Student: Which surface does this nanobody cover on its target, an ArsR family helix-turn-helix transcriptional regulator from Geobacteraceae?

The target is: MEKIAVVFQSLDDVTRLRILALLLKESELCVCDLVAVLQLPQSTVSRHLSLLKNSGWLTDRRHGLWIYYSINRSLAPVQQFLVPVLVNFVSSSQTAKDDLDRLENLSRGNCCA

The starting nanobody is: QVQLVESGGGLVQAGGSLRLSCAASGNISSIALMGWYRQTPGSQRELVATILLLRGEFAGNTNYVDSVKGRFTISGDNAKNTVYLQMSSLKPEDTAVYYCNLLEPGSNGLFLEFYWGQGTQVTVSS

Backbone model:
């Protein structure tokens, strides 16, 4: 029960929902890209990424000076069932569409090389 | 509209193996959850295994019920829109009708869509 509560608590924030919508679309993103897309301070974005990692949604890897995040390949069953829900209701929102448009415009620039 | 067709069931002796297939006809979303369930008469359907499709790929995001871990493997073939359940070390307790399920986002972004196959019988004799 406690692990399920942690999963749902991880989803009760607009910024974390925006991050998940982006990473459900892209295989991985670095903190720098997320900061630019979300238009939020790096410390805020990093805190939310840590919360999503600790709840089992994300994994990270280091490449050089940068940390890259992706959807965890070992999601719990409750998280697997939530993925279509998040895509259907969150990724279809205007906020998520705007975020994705900003990301696509940034993918030509390389802020985490 | 998606239609799911299961195949590969049959009669097998305990310790044997079977491979179930679930072919999805029609266009499925690039993000979807597919899985296998099983049911014996008088019981509720039980989840057996799941596999997540992300960005058009069945890439390693699987889960299993404890009673089949190490014996069953779920996998997918993107080119055929097909999910498989490889069953080994079969036990009489695995005897059931096996159903394929697909859960995906709706095309209009307002409703989830889910589909069930017709089921395929697996019988494991002792």

Tutor: It covers a largely helical stretch from P77 to N88, the strand and loop from I71 to L75, and a helix end and loop from L23 to S27. Numbering runs sequentially along each chain, with no antibody scheme. All structures and binding changes here are computed predictions, not laboratory measurements. Each nanobody mutant is built on and compared with the reference, the best design so far.

Student: What does L33K/R55Q do?

Tutor: It ranks far lower. In the reference, L33 in CDR1 rests against target Q80 and F81, while R55 in CDR2 hydrogen-bonds to the target's L23 backbone and lies along K25, E26 and S27. The mutant cannot be placed reliably, and either mutation could be responsible.

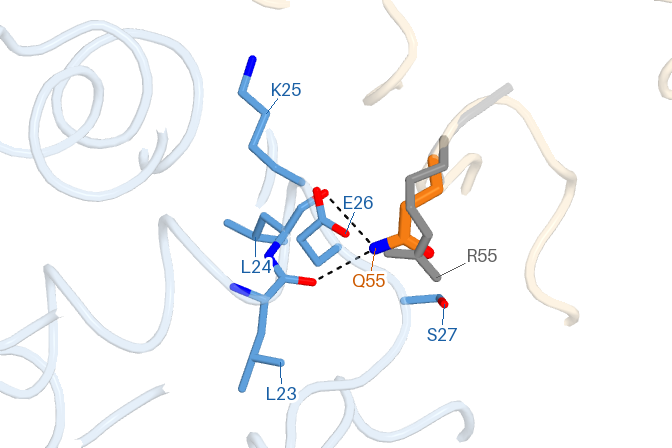
R55Q beside target L23 to S27, with the old side chain gray, the new one orange and target residues blue. Here and below, any dashes link polar atoms that lie close in one sampled model; the discussion ignores those that don't recur across predictions.

Student: And L33E alone?

Tutor: It is predicted to impair binding severely. No dependable pose emerges, but the likely difficulty is burying a carboxylate where leucine covers the ring of target F81.

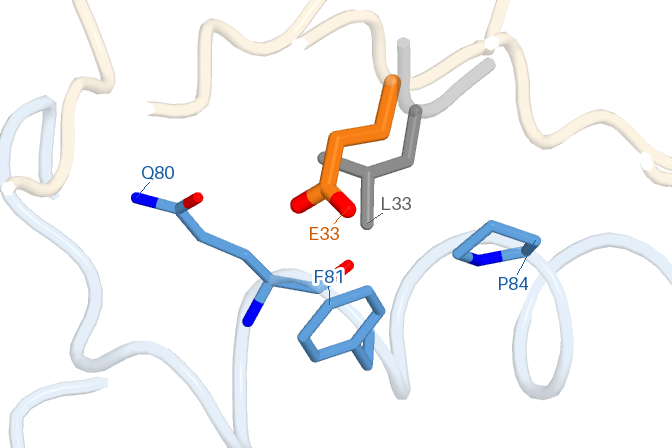
L33E with target Q80, F81 and P84.

Student: What about L33Q?

Tutor: This also ranks far lower, again with an uncertain pose. Glutamine is neutral, so charge cannot be the whole explanation. The patch at target Q80 and F81 seems to need a nonpolar partner.

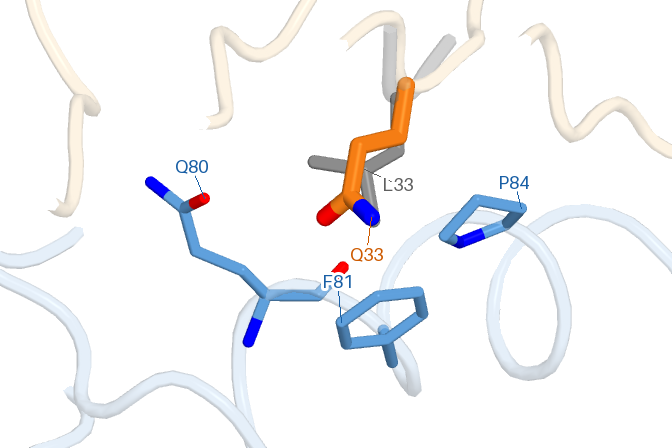
L33Q facing target Q80, F81 and P84.

Student: How does G106V/L110D, in CDR3, fare?

Tutor: It ranks about level, so the reference stays. Position 106 hydrogen-bonds to target N88 through its backbone, which valine does as glycine did. Residue 110 only grazes target N88 and F89 as either leucine or aspartate, which may be why a charge is tolerated there.

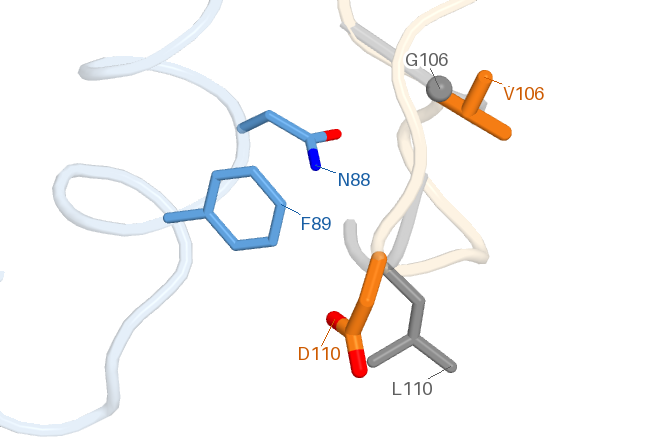
G106V/L110D near target N88 and F89.

Student: What happens with L52A/E104Y?

Tutor: Predicted binding falls sharply. L52 in CDR2 sits against target V83, whereas E104 in CDR3 hardly reaches target P84. Alanine could leave a hydrophobic gap, or tyrosine could crowd the interface; with paired mutations and no trustworthy pose, the cause stays open.

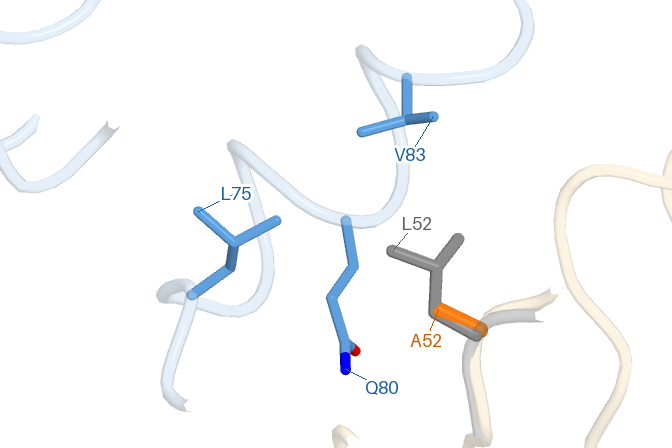
L52A laid onto the reference pose, with target L75, Q80 and V83.

Student: And G106S/L112M?

Tutor: That mutant ranks lower and has no reliable placement. The reference's L112, in CDR3, nestles against target P84, V85 and N88. Since position 106 accepted valine, I suspect that flexible methionine replaces branched leucine poorly, but neither mutation is isolated.

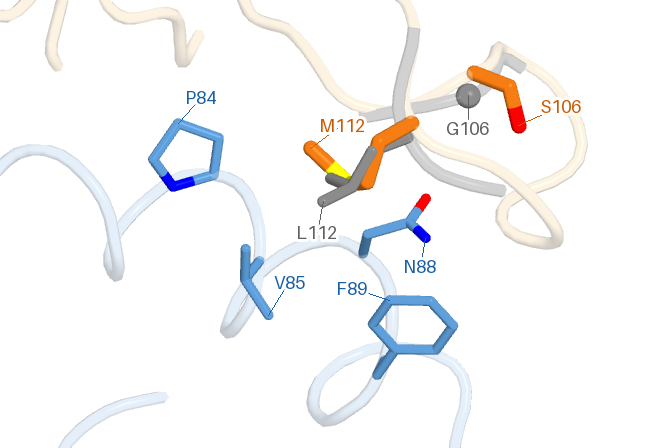
G106S/L112M alongside target P84, V85, N88 and F89.

Student: What comes of I31L/L33I in CDR1?

Tutor: It ranks far lower. Binder I31 normally touches target L24 and V87, and L33 meets target Q80 and F81; the mutant's contacts are uncertain. Both mutations preserve size and hydrophobicity while moving a branch point, suggesting that shape matters at one or both sites.

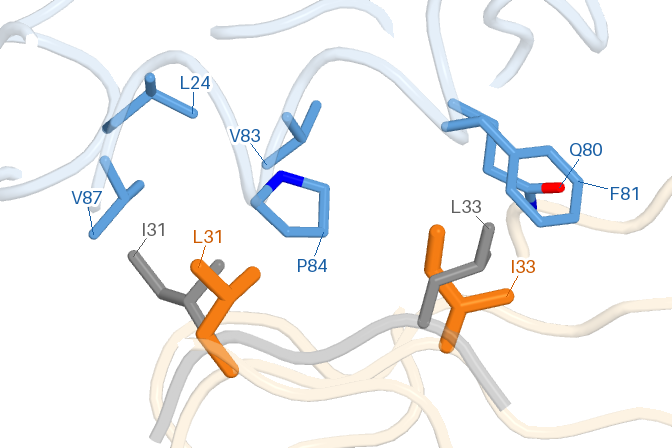
I31L/L33I among target L24, Q80, F81, V83, P84 and V87.

Student: How about P105M?

Tutor: A large loss of binding is predicted, with no convincing pose. P105 in CDR3 fits against target P84, V87 and N88. Proline offers a compact nonpolar ring and restrains the backbone, so methionine may spoil both the fit and the loop's shape.

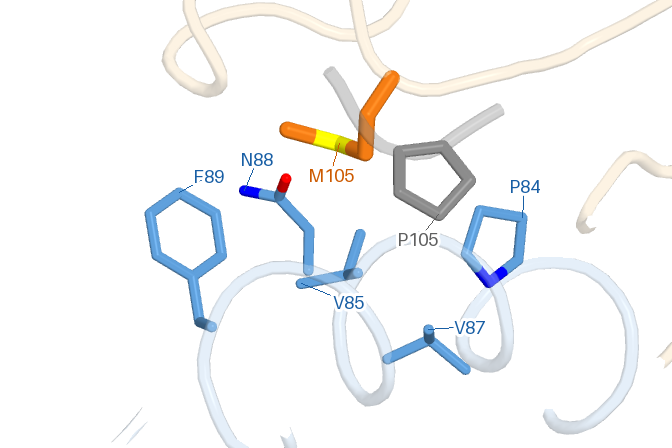
P105M next to target P84, V85, V87, N88 and F89.

Student: What does I31W do?

Tutor: It ranks higher and becomes the reference. Tryptophan keeps isoleucine's contacts with target L24 and V87, extends to K25 and V83, and hydrogen-bonds to the L24 backbone. Binder R55 now touches L24 too. The broad indole plausibly bridges the two helical segments better, while its NH can satisfy a backbone carbonyl.

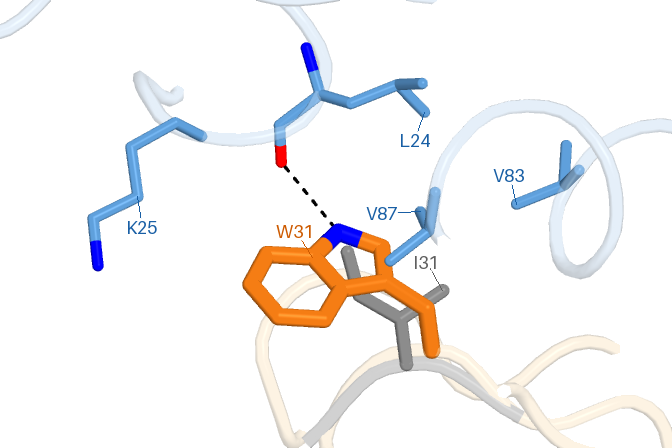
I31W with target L24, K25, V83 and V87.

Student: And P105L on that background?

Tutor: It ranks far below the new reference, and its placement is unreliable. Leucine and methionine are both hydrophobic, so greasiness alone apparently cannot replace proline's geometry against target P84, V87 and N88.

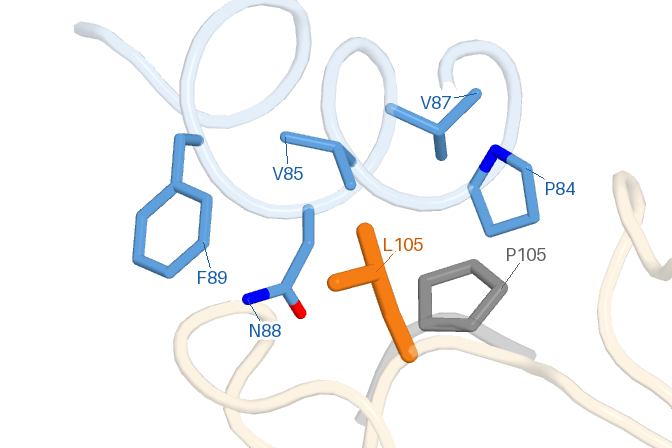
P105L laid onto the reference pose, near target P84, V87 and N88.

Student: What is the effect of L112Q?

Tutor: It is predicted to impair binding. Leucine spans target P84, V85 and N88, but glutamine retains only V85. A polar amide is probably a poor cover for the proline and valine on this side of the helix.

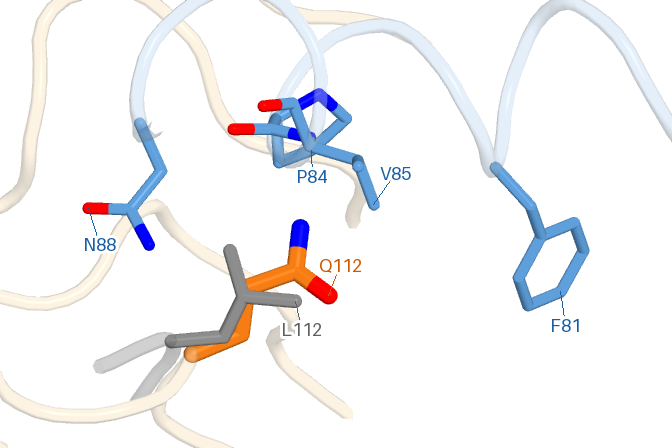
L112Q beside target F81, P84, V85 and N88.

Student: Where does L53R/G109H land?

Tutor: It ranks higher, and both mutations are carried forward. In CDR3, G109 only brushes target N88 and F89, whereas histidine reaches target S92. Position 53 in CDR2 has no persistent target contact before or after. Meanwhile, binder L54 loses target I71, and binder N61 loses a hydrogen bond to the target's L75 backbone. The added reach may outweigh those losses, though an indirect contribution from arginine remains possible.

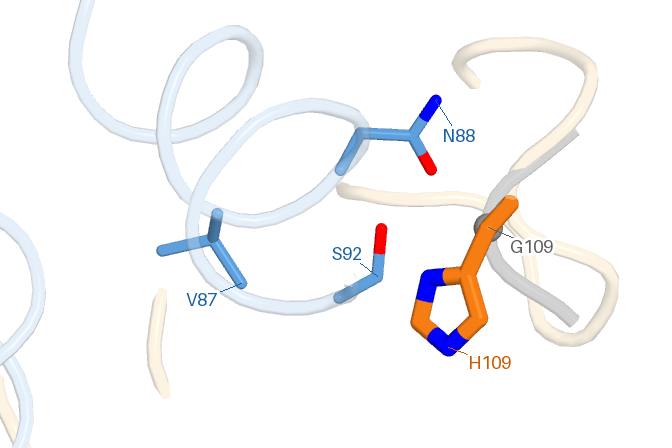
G109H with target V87, N88 and S92.

Student: What about T50R in CDR2?

Tutor: This one ranks lower. Threonine hydrogen-bonds to target Q80; arginine lies against F81 instead. Nearby in the binder's framework, N61 loses its hydrogen bonds to Q80, and N63 its bond to the target's L75 backbone. N61 gains bonds to the target backbone at S74 and L75, and binder L54 regains I71, but these apparently do not repay the disrupted network around Q80.

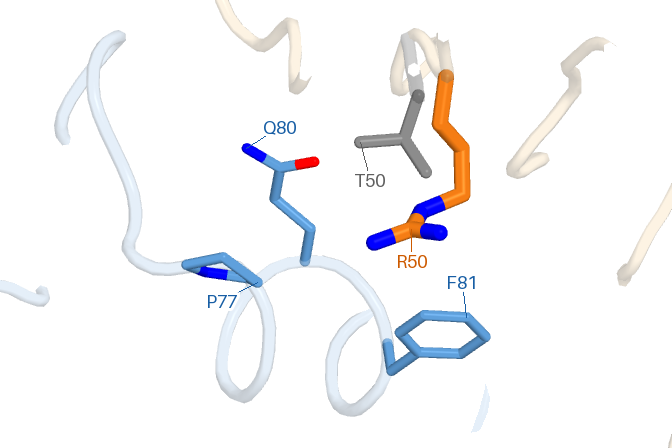
T50R near target P77, Q80 and F81.

Student: How does R55Y compare?

Tutor: It is predicted to improve binding and joins the reference. Tyrosine preserves the hydrogen bond to the target's L23 backbone and the contacts with L24, E26 and S27, giving up K25. Binder T50 also picks up target F81. A positive charge thus seems unnecessary here, and a rigid ring may present its donor at less cost than flexible arginine.

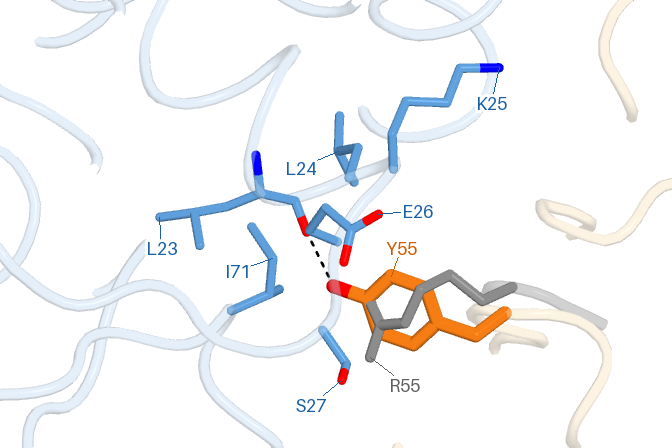
R55Y with target L23 to S27 and I71.

Student: And E104Q?

Tutor: The ranking is essentially unchanged, and the mutation is not kept. Either side chain merely skims target P84, so the charge seems unimportant. Binder H109 gains a backbone hydrogen bond to target N88, without evident benefit.

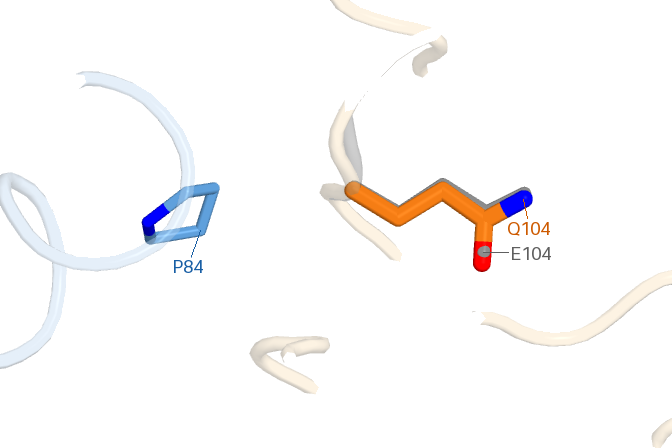
E104Q beside target P84.

Student: What does A59Y/L112Q give?

Tutor: A lower rank. In CDR2, tyrosine leans on target R73, which alanine scarcely reached. Q112 touches target P84 and V85 and hydrogen-bonds to the P84 backbone, but loses N88, while binder H109 loses its packing against target N88 and S92. L112Q ranked lower alone, making it the likelier cause.

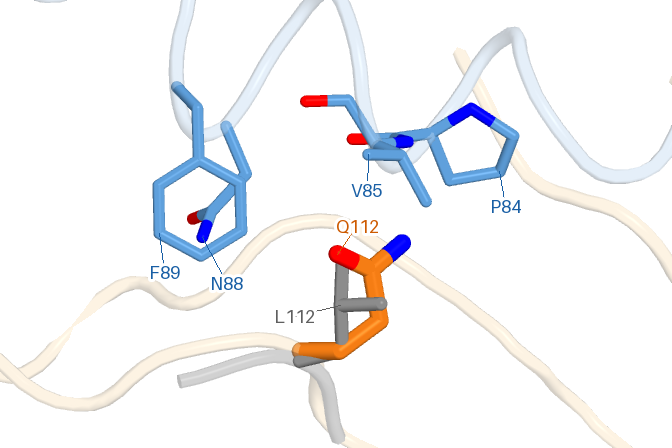
L112Q with target P84, V85, N88 and F89.

Student: How does T50Q fare?

Tutor: Binding is expected to weaken. Glutamine keeps threonine's hydrogen bond to target Q80 and its contact with F81. Yet, as with arginine, binder N61 loses its bonds to Q80 and binder N63 its bond to the L75 backbone. New bonds, from N61 to the target's S74 backbone and from the binder's T62 backbone to Q80, seem insufficient. Longer side chains at 50 probably displace their neighbours.

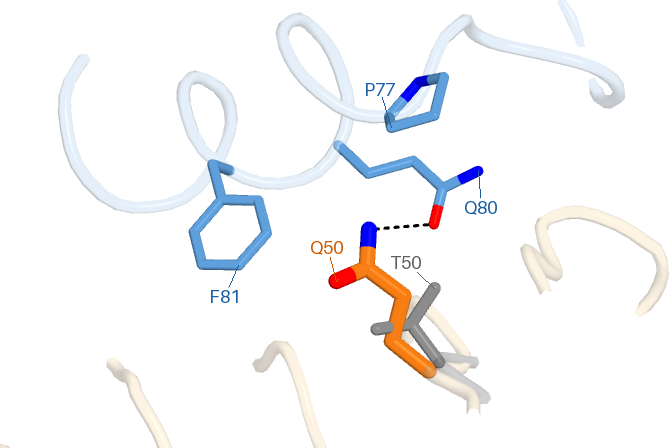
T50Q facing target P77, Q80 and F81.

Student: What about L103M/L110N in CDR3?

Tutor: It ranks about the same, leaving the reference in place. Methionine covers target P84 as leucine does, consistent with their similar size and nonpolar character. Residue 110 remains at the fringe of target N88 and F89.

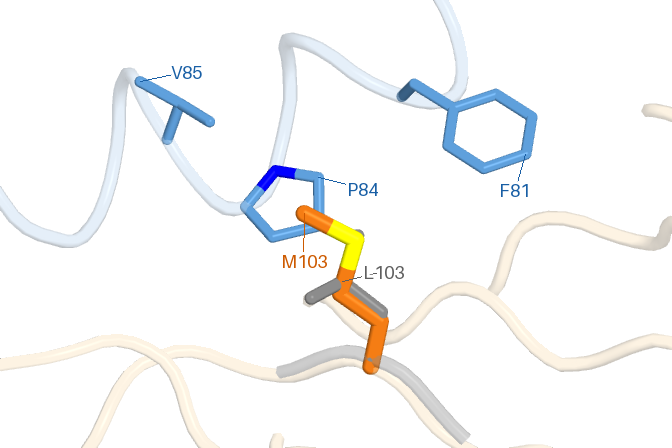
L103M alongside target F81, P84 and V85.

Student: And L33S/E104D?

Tutor: It ranks far lower. Serine makes only glancing contact with target Q80, F81 and P84, and aspartate loses glutamate's faint touch on P84. Elsewhere, binder N63 stops packing against Q80, and target N88 loses its hydrogen bond from binder G106 and its packing with H109. Losing L33 is the likelier cause, given the single mutants there, though E104D may contribute.

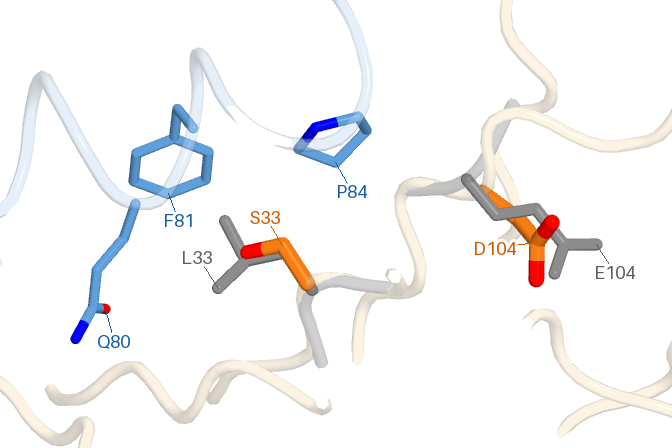
L33S/E104D with target Q80, F81 and P84.

Student: Which design is best overall?

Tutor: I31W/L53R/R55Y/G109H, which ranks far higher than the start and has a confidently predicted interface.

Its sequence is: QVQLVESGGGLVQAGGSLRLSCAASGNISSWALMGWYRQTPGSQRELVATILRLYGEFAGNTNYVDSVKGRFTISGDNAKNTVYLQMSSLKPEDTAVYYCNLLEPGSNHLFLEFYWGQGTQVTVSS

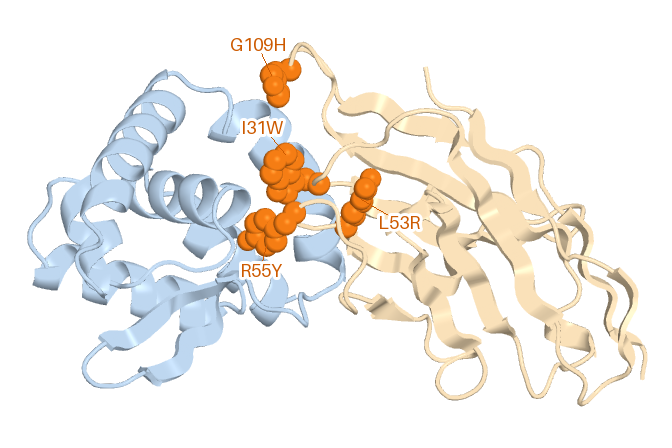
The whole final complex, target pale blue and binder pale orange, with the side chains of I31W/L53R/R55Y/G109H as orange spheres.

Student: So what does this target want from a binder?

Tutor: The predictions favor closely fitted nonpolar side chains along the target's Q80 to N88 stretch: binder L33 against F81, P105 against P84 and V87, and L112 against P84 and V85. Leucine at 52 probably belongs with them, and 103 appears to accept leucine or methionine. Near target L23 and L24, they favor aromatics that also hydrogen-bond to the backbone, as binder W31 and Y55 do. Around target Q80, they favor small, polar T50, leaving room for the bonds of binder N61 and N63. H109 may add useful reach to target S92, though its evidence is shared with R53.

Binder position 110 tolerates polar residues, and 104 can lose its charge. The changes to avoid are polar or charged residues at 33, glutamine at 112, long side chains at 50 and replacement of the proline at 105.